Designing a minibinder for a Bacillota nucleotidyl transferase domain protein

The target is a polymerase nucleotidyl transferase domain-containing protein from Bacillota.

Target sequence: MCDKTQLDIILRQISDYSKELFGDKFKNIILYGSCARGDYDEESDIDIMIMVDMPKDELYKYRKFITDFCADLDLENNVFLSPKLQSLPFFNEWKNTLPFYQNVIKDGVLYA

Starting binder: MKRLFRFIGRIQRKAIKLFKGHPHDPEDFEDFIYKLQRYYERLRDKSDGEDPEVKEFLKEIEDLIKELKKYQ

Structure prediction before any mutation:
Amino acid sequence: MCDKTQLDIILRQISDYSKELFGDKFKNIILYGSCARGDYDEESDIDIMIMVDMPKDELYKYRKFITDFCADLDLENNVFLSPKLQSLPFFNEWKNTLPFYQNVIKDGVLYA
Amino acid sequence: MKRLFRFIGRIQRKAIKLFKGHPHDPEDFEDFIYKLQRYYERLRDKSDGEDPEVKEFLKEIEDLIKELKKYQ
């Protein structure tokens, strides 16, 4: 469920955790997909991109921590979070080429 | 209300949409199974084992994980 009040609380928790995990290398969270476009239903994923200033090959080892944290939030809130841990350098290199990144730029909602 | 019953139904439908009849990224498959294992462990550890809703959830999650591993 993508209730705006619930979503804001969830995104703040993920932002706080990401800052704890990555420190100053954490940049922001981008909400994308149906929740960002406003065409969601009760069974829609909450699609989020967690932007981190690290090379792509260094981020793989952090996926487990993000998934664990999001699993707790899923259970607590009866939602399904789909986090994507995203390298900022890789995103900047490919943002003008890959359709997925272009869609995130077009439709995404920056969460500060 | 049975929050866990609704939740497991949602997860089962998600699994069908993601992995039956659709191309998928192998990392998405692994992440989904890993997340199911975390749901299992979190609820098993919180429960004294006597809540019928939790027992049903744990059984359904185990069955789902077993089914998904056939596609690995």
């Amino acid at each position: 469920m993508c209730d705006k009040t619930q979503l804001d609380i969830i995104l703040r928790q993920i932002s706080d955790y990401s800052k704890e995990l990555f420190g100053d290398k954490f940049k922001n969270i981008i909400l994308y997909g149906s929740c960002a476009r406003g065409d969601y239903d009760e069974e829609s994923d909450i699609d989020i991109m967690i932007m981190v200033d690290m090379p792509k090959d260094e981020l793989y080892k952090y996926r487990k921590f993000i998934t664990d944290f999001c699993a707790d939030l899923d259970l607590e809130n009866n939602v399904f979070l789909s986090p994507k841990l995203q390298s900022l350098p890789f995103f900047n290199e490919w943002k003008n080429t890959l359709p997925f990144y272009q869609n995130v730029i077009k439709d995404g909602v920056l969460y500060a | 209300m049975k929050r866990l019953f609704r939740f497991i139904g949602r997860i089962q439908r998600k699994a069908i949409k993601l992995f039956k009849g659709h191309p998928h990224d192998p990392e998405d498959f692994e992440d989904f199974i890993y997340k199911l294992q975390r749901y299992y462990e979190r609820l098993r550890d919180k429960s004294d084992g006597e809540d019928p809703e939790v027992k049903e959830f744990l059984k359904e999650i185990e069955d789902l994980i077993k089914e998904l591993k056939k596609y690995q």

All structures and effects on binding described here are computer predictions, not measurements.

1. What does L43→W do to the starting binder? It is predicted to weaken binding and is dropped. The leucine, on the binder's second helix, rests against target L75, which the tryptophan only grazes. Binder Y34 also loses its hydrogen bond to target D68. The bulky ring probably fits this spot less well.

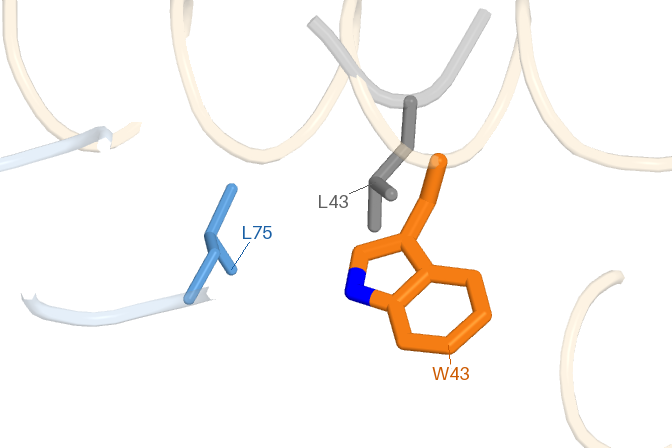
L43→W beside target L75, with the old side chain in gray, the new one in orange and the target in blue. Dashes in these pictures mark polar contacts in a single prediction; the text goes by what most predictions agree on, which may be fewer bonds.

2. How does G9→R + R42→V + K55→N compare with the start? It comes out ahead in the prediction and becomes the best design so far. Valine keeps the old arginine's contact with target L75, a suitable nonpolar partner, but gives up a salt bridge to target D72. Binder positions 9 and 55 have no consistent contact before or after. No single swap can be credited.

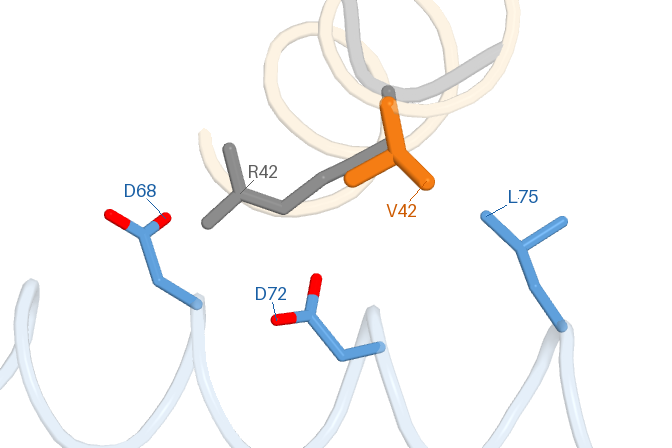
R42→V with target D68, D72 and L75.

3. What happens with R10→F + Y34→I + Y39→M? The result is a predicted loss against variant 2. All three new side chains touch the target, but the hydrogen bonds from binder R10 to the target's S44 backbone and from binder Y39 to target D74 disappear. Nonpolar contact may be a poor substitute on this acidic surface.

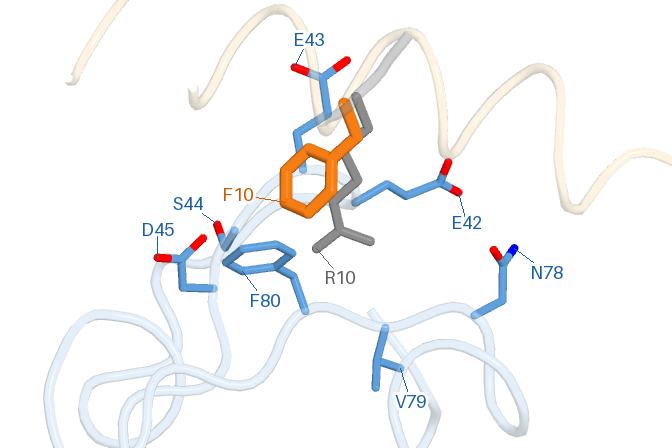
R10→F among target E43, S44, F80 and their neighbors.

4. How does R10→H + K35→M + R38→Y fare? It is predicted to diminish binding sharply. Binder K35 lies against target F80, forms a salt bridge with target D74 and hydrogen-bonds to the target's L81 backbone; methionine keeps only a contact with target A71. The histidine and tyrosine make hydrogen bonds to target D45 and D72, respectively. Losing the lysine's charged tip is a plausible cause, though two arginines go with it.

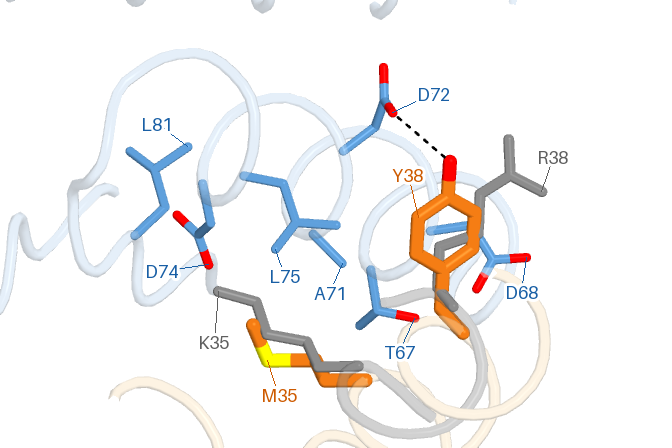
K35→M + R38→Y with target residues including A71, D72, D74 and L81.

5. What is the effect of F7→Q? It comes out behind variant 2 in the prediction. On the binder's first helix, the phenylalanine's contact with target L75 gives way to a hydrogen bond to the target's V79 backbone. The salt bridge from binder E27 to target R63 also goes, so the cost may lie partly elsewhere.

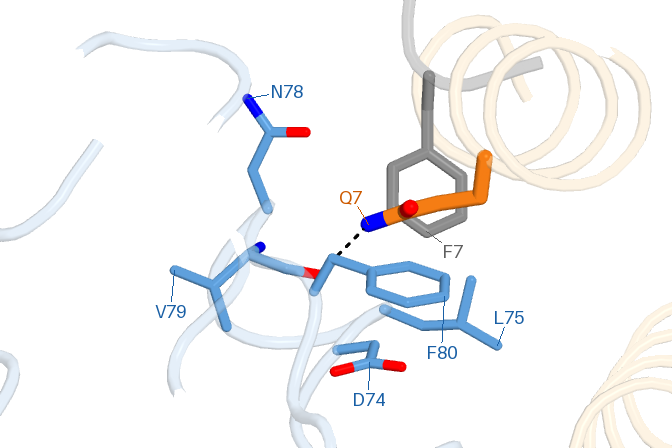
F7→Q with target D74, L75, N78, V79 and F80.

6. What comes of R3→P? It is predicted to strengthen binding and joins the best design so far. The arginine hydrogen-bonds to the target's L75 backbone, whereas proline makes no lasting contact. Proline is often tolerated at the start of a helix, but the contacts do not explain the gain.

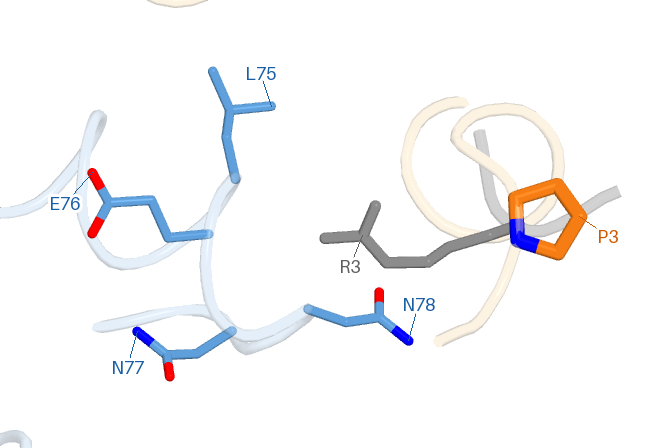
R3→P near target L75, E76, N77 and N78.

7. Where does R10→W + K35→E + V42→F land? It falls far behind variant 6 in the prediction, and the binder can no longer be placed reliably on the target. Glutamate would put a negative charge where binder K35 pairs with target D74. Repulsion is a reasonable guess, although the two new rings may contribute.

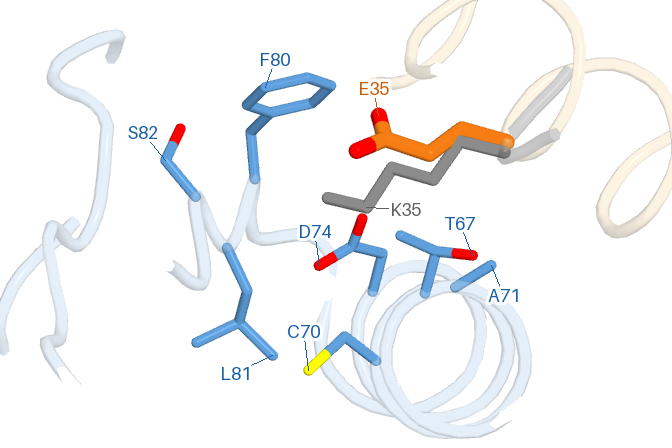
K35→E laid onto the earlier design's pose, near target D74, F80 and L81.

8. What about F7→Y + E27→R + K35→E? This is a large predicted loss, with no dependable binding position. Both charge reversals could set like charges together: binder position 27 faces target R63, and position 35 faces target D74. Their effects cannot be separated from each other or from the tyrosine's.

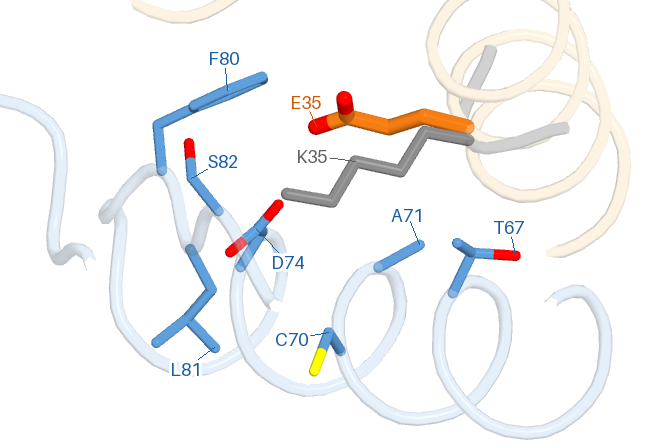
K35→E from this variant, overlaid on the earlier pose beside target A71, D74, F80 and L81.

9. What does F7→Q do with binder P3 in place? Predicted binding is essentially unchanged, so variant 6 stays. Glutamine trades contact with target D74 and L75 for the hydrogen bond to the target's V79 backbone. Binder R9 gains a salt bridge to target E43, while binder F32 leaves target F80. Set beside variant 5, this suggests that a swap's effect depends on the surrounding sequence.

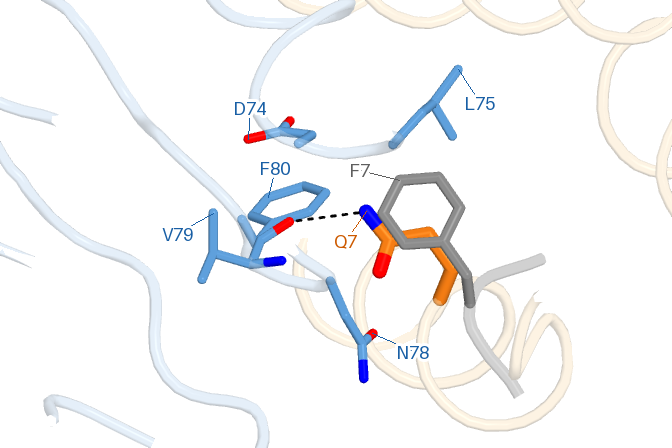
F7→Q beside target D74, L75 and V79.

10. How does the design respond to F7→I + E27→R? The pair is predicted to weaken binding greatly. Isoleucine still touches target L75 but no longer D74. The arginine retains a hydrogen bond from its backbone to target R63, yet brings its positive charge close to target K56 and R63. That repulsion may contribute, though the swap is never tested alone.

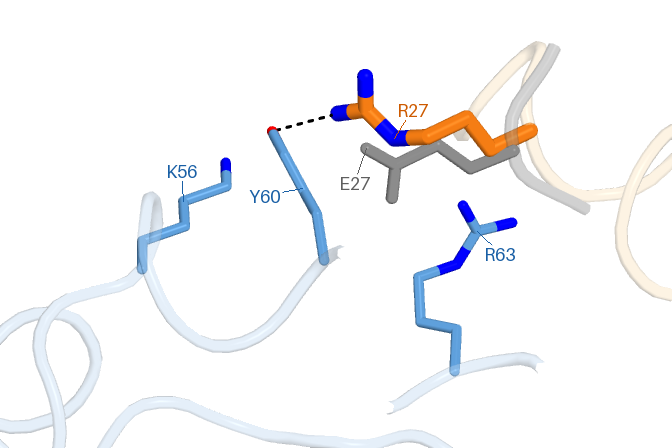
E27→R with target K56, Y60 and R63.

11. What follows from R13→N + E27→A + Y34→V? The prediction is about level with variant 6, and the swaps are not kept. Binder position 13 loses its salt bridge to target E43, alanine only brushes target R63, and position 34 shifts from target K64 to T67. None of the three original side chains appears essential here.

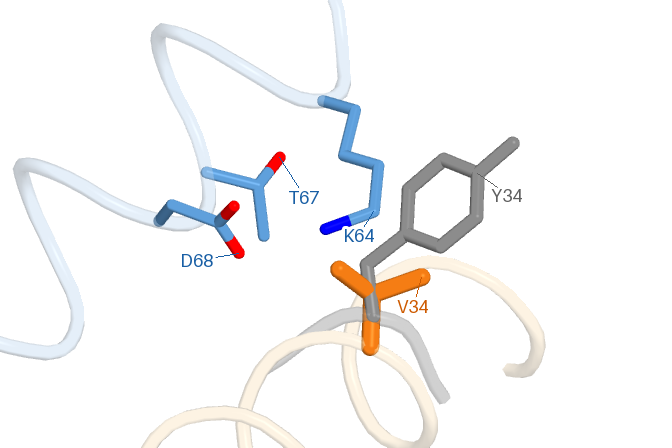
Y34→V with target K64, T67 and D68.

12. How does R6→L + F7→Q turn out? It is predicted to boost binding and becomes the best design so far. Leucine settles against target E42, where the arginine had no stable contact, and glutamine again bonds to the target's V79 backbone. Variant 9 differs only by lacking the leucine, so R6→L earns the credit in this setting, perhaps by covering the carbon portion of that glutamate.

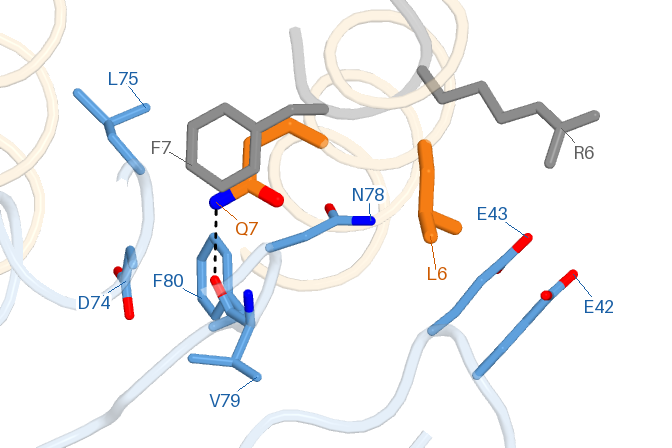
R6→L + F7→Q with target residues including E42, E43, L75 and V79.

13. What does Y39→F change? It brings a large predicted loss against variant 12. The ring still meets target A71, D74 and L75, but lacks the hydroxyl that bonds to D74. On the first helix, binder L6 and R9 also lose hold of target E42 and E43. The cost could reflect that wider loosening as well as the missing bond.

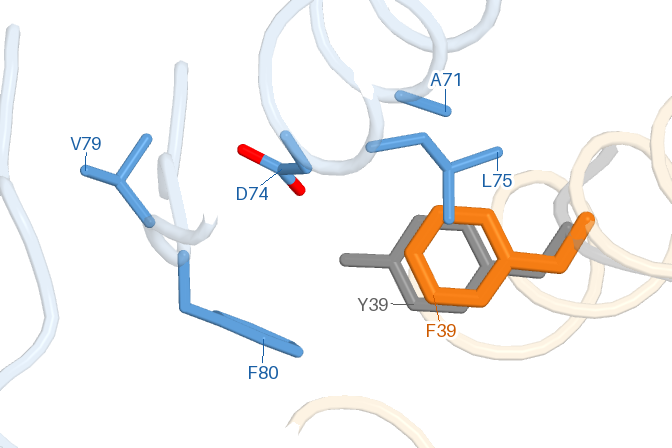
Y39→F with target A71, D74, L75, V79 and F80.

14. And Y34→I + Y39→F? This variant comes out far behind in the prediction. Isoleucine adds contact with target T67, while phenylalanine loses target D74 altogether. Binder L4 and Q7 now touch target L75, but L6 and R9 again part from target E42 and E43, which hints at a shifted first helix.

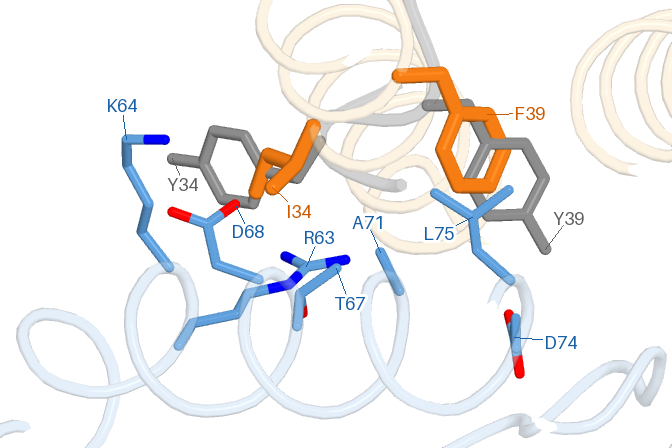
Y34→I + Y39→F with target residues including K64, T67, D74 and L75.

15. What results from Q7→M + K35→I + Y39→I? Predicted binding drops steeply, and the binder's placement becomes uncertain. These nonpolar side chains cannot reproduce the bonds to target D74 or to the target's V79 and L81 backbone. Removing them together probably leaves too little to orient the helices.

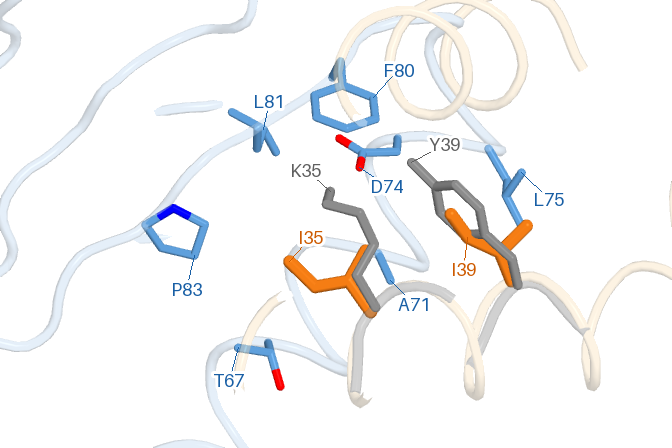
K35→I + Y39→I laid onto the earlier design's pose, near target D74, L75, F80 and L81.

16. How does Y39→F + E60→V compare? It roughly ties with variant 12 in the prediction and is not adopted. The hydrogen bond to target D74 is lost again, but binder L6 and R9 keep their contacts, and binder K14 gains a hydrogen bond to target S82. Binder position 60, on the third helix, has no regular target contact with either residue, so how it offsets the loss is unclear. The tyrosine's hydroxyl is apparently not always required.

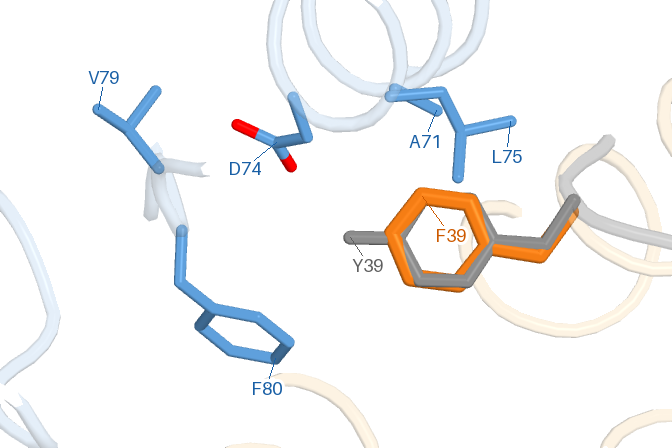
Y39→F beside target A71, D74 and L75.

The best design overall is variant 12, which carries R3→P + R6→L + F7→Q + G9→R + R42→V + K55→N. It is predicted to bind far better than the start, with a confidently modelled interface.

Final binder: MKPLFLQIRRIQRKAIKLFKGHPHDPEDFEDFIYKLQRYYEVLRDKSDGEDPEVNEFLKEIEDLIKELKKYQ

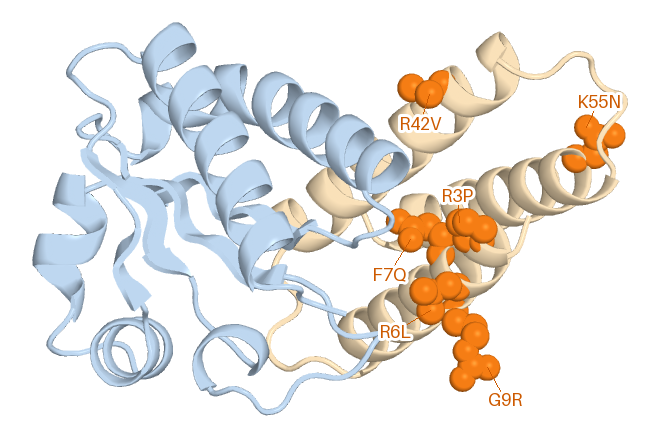
The final complex, with the target in pale blue, the binder in pale orange and side chains that differ from the start as orange spheres.

The predictions favor a binder that meets this target's acidic surface with positive charges and hydrogen-bond donors. On the second helix, binder K35 and Y39 converge on target D74, and binder R38 pairs with target D72. Every variant replacing K35 suffers a large predicted loss, though always alongside other swaps, and tyrosine is the safer choice at 39. Binder V42 and L43 supply modestly sized nonpolar side chains for target L75.

On the first helix, the favored design sets L6 against target E42, with Q7 bonding to the target's V79 backbone. Binder R9, R10, R13 and K14 line the target's acidic loop from D41 to D45, and R10 and K14 also cover target F80. Proline is favored at binder position 3, while positions 13, 27 and 34 seem to tolerate smaller residues. The predictions argue against tryptophan at binder position 43 and, on the evidence of combined swaps, against a positive charge at 27, an aromatic ring at 10, and an acidic or nonpolar side chain at 35.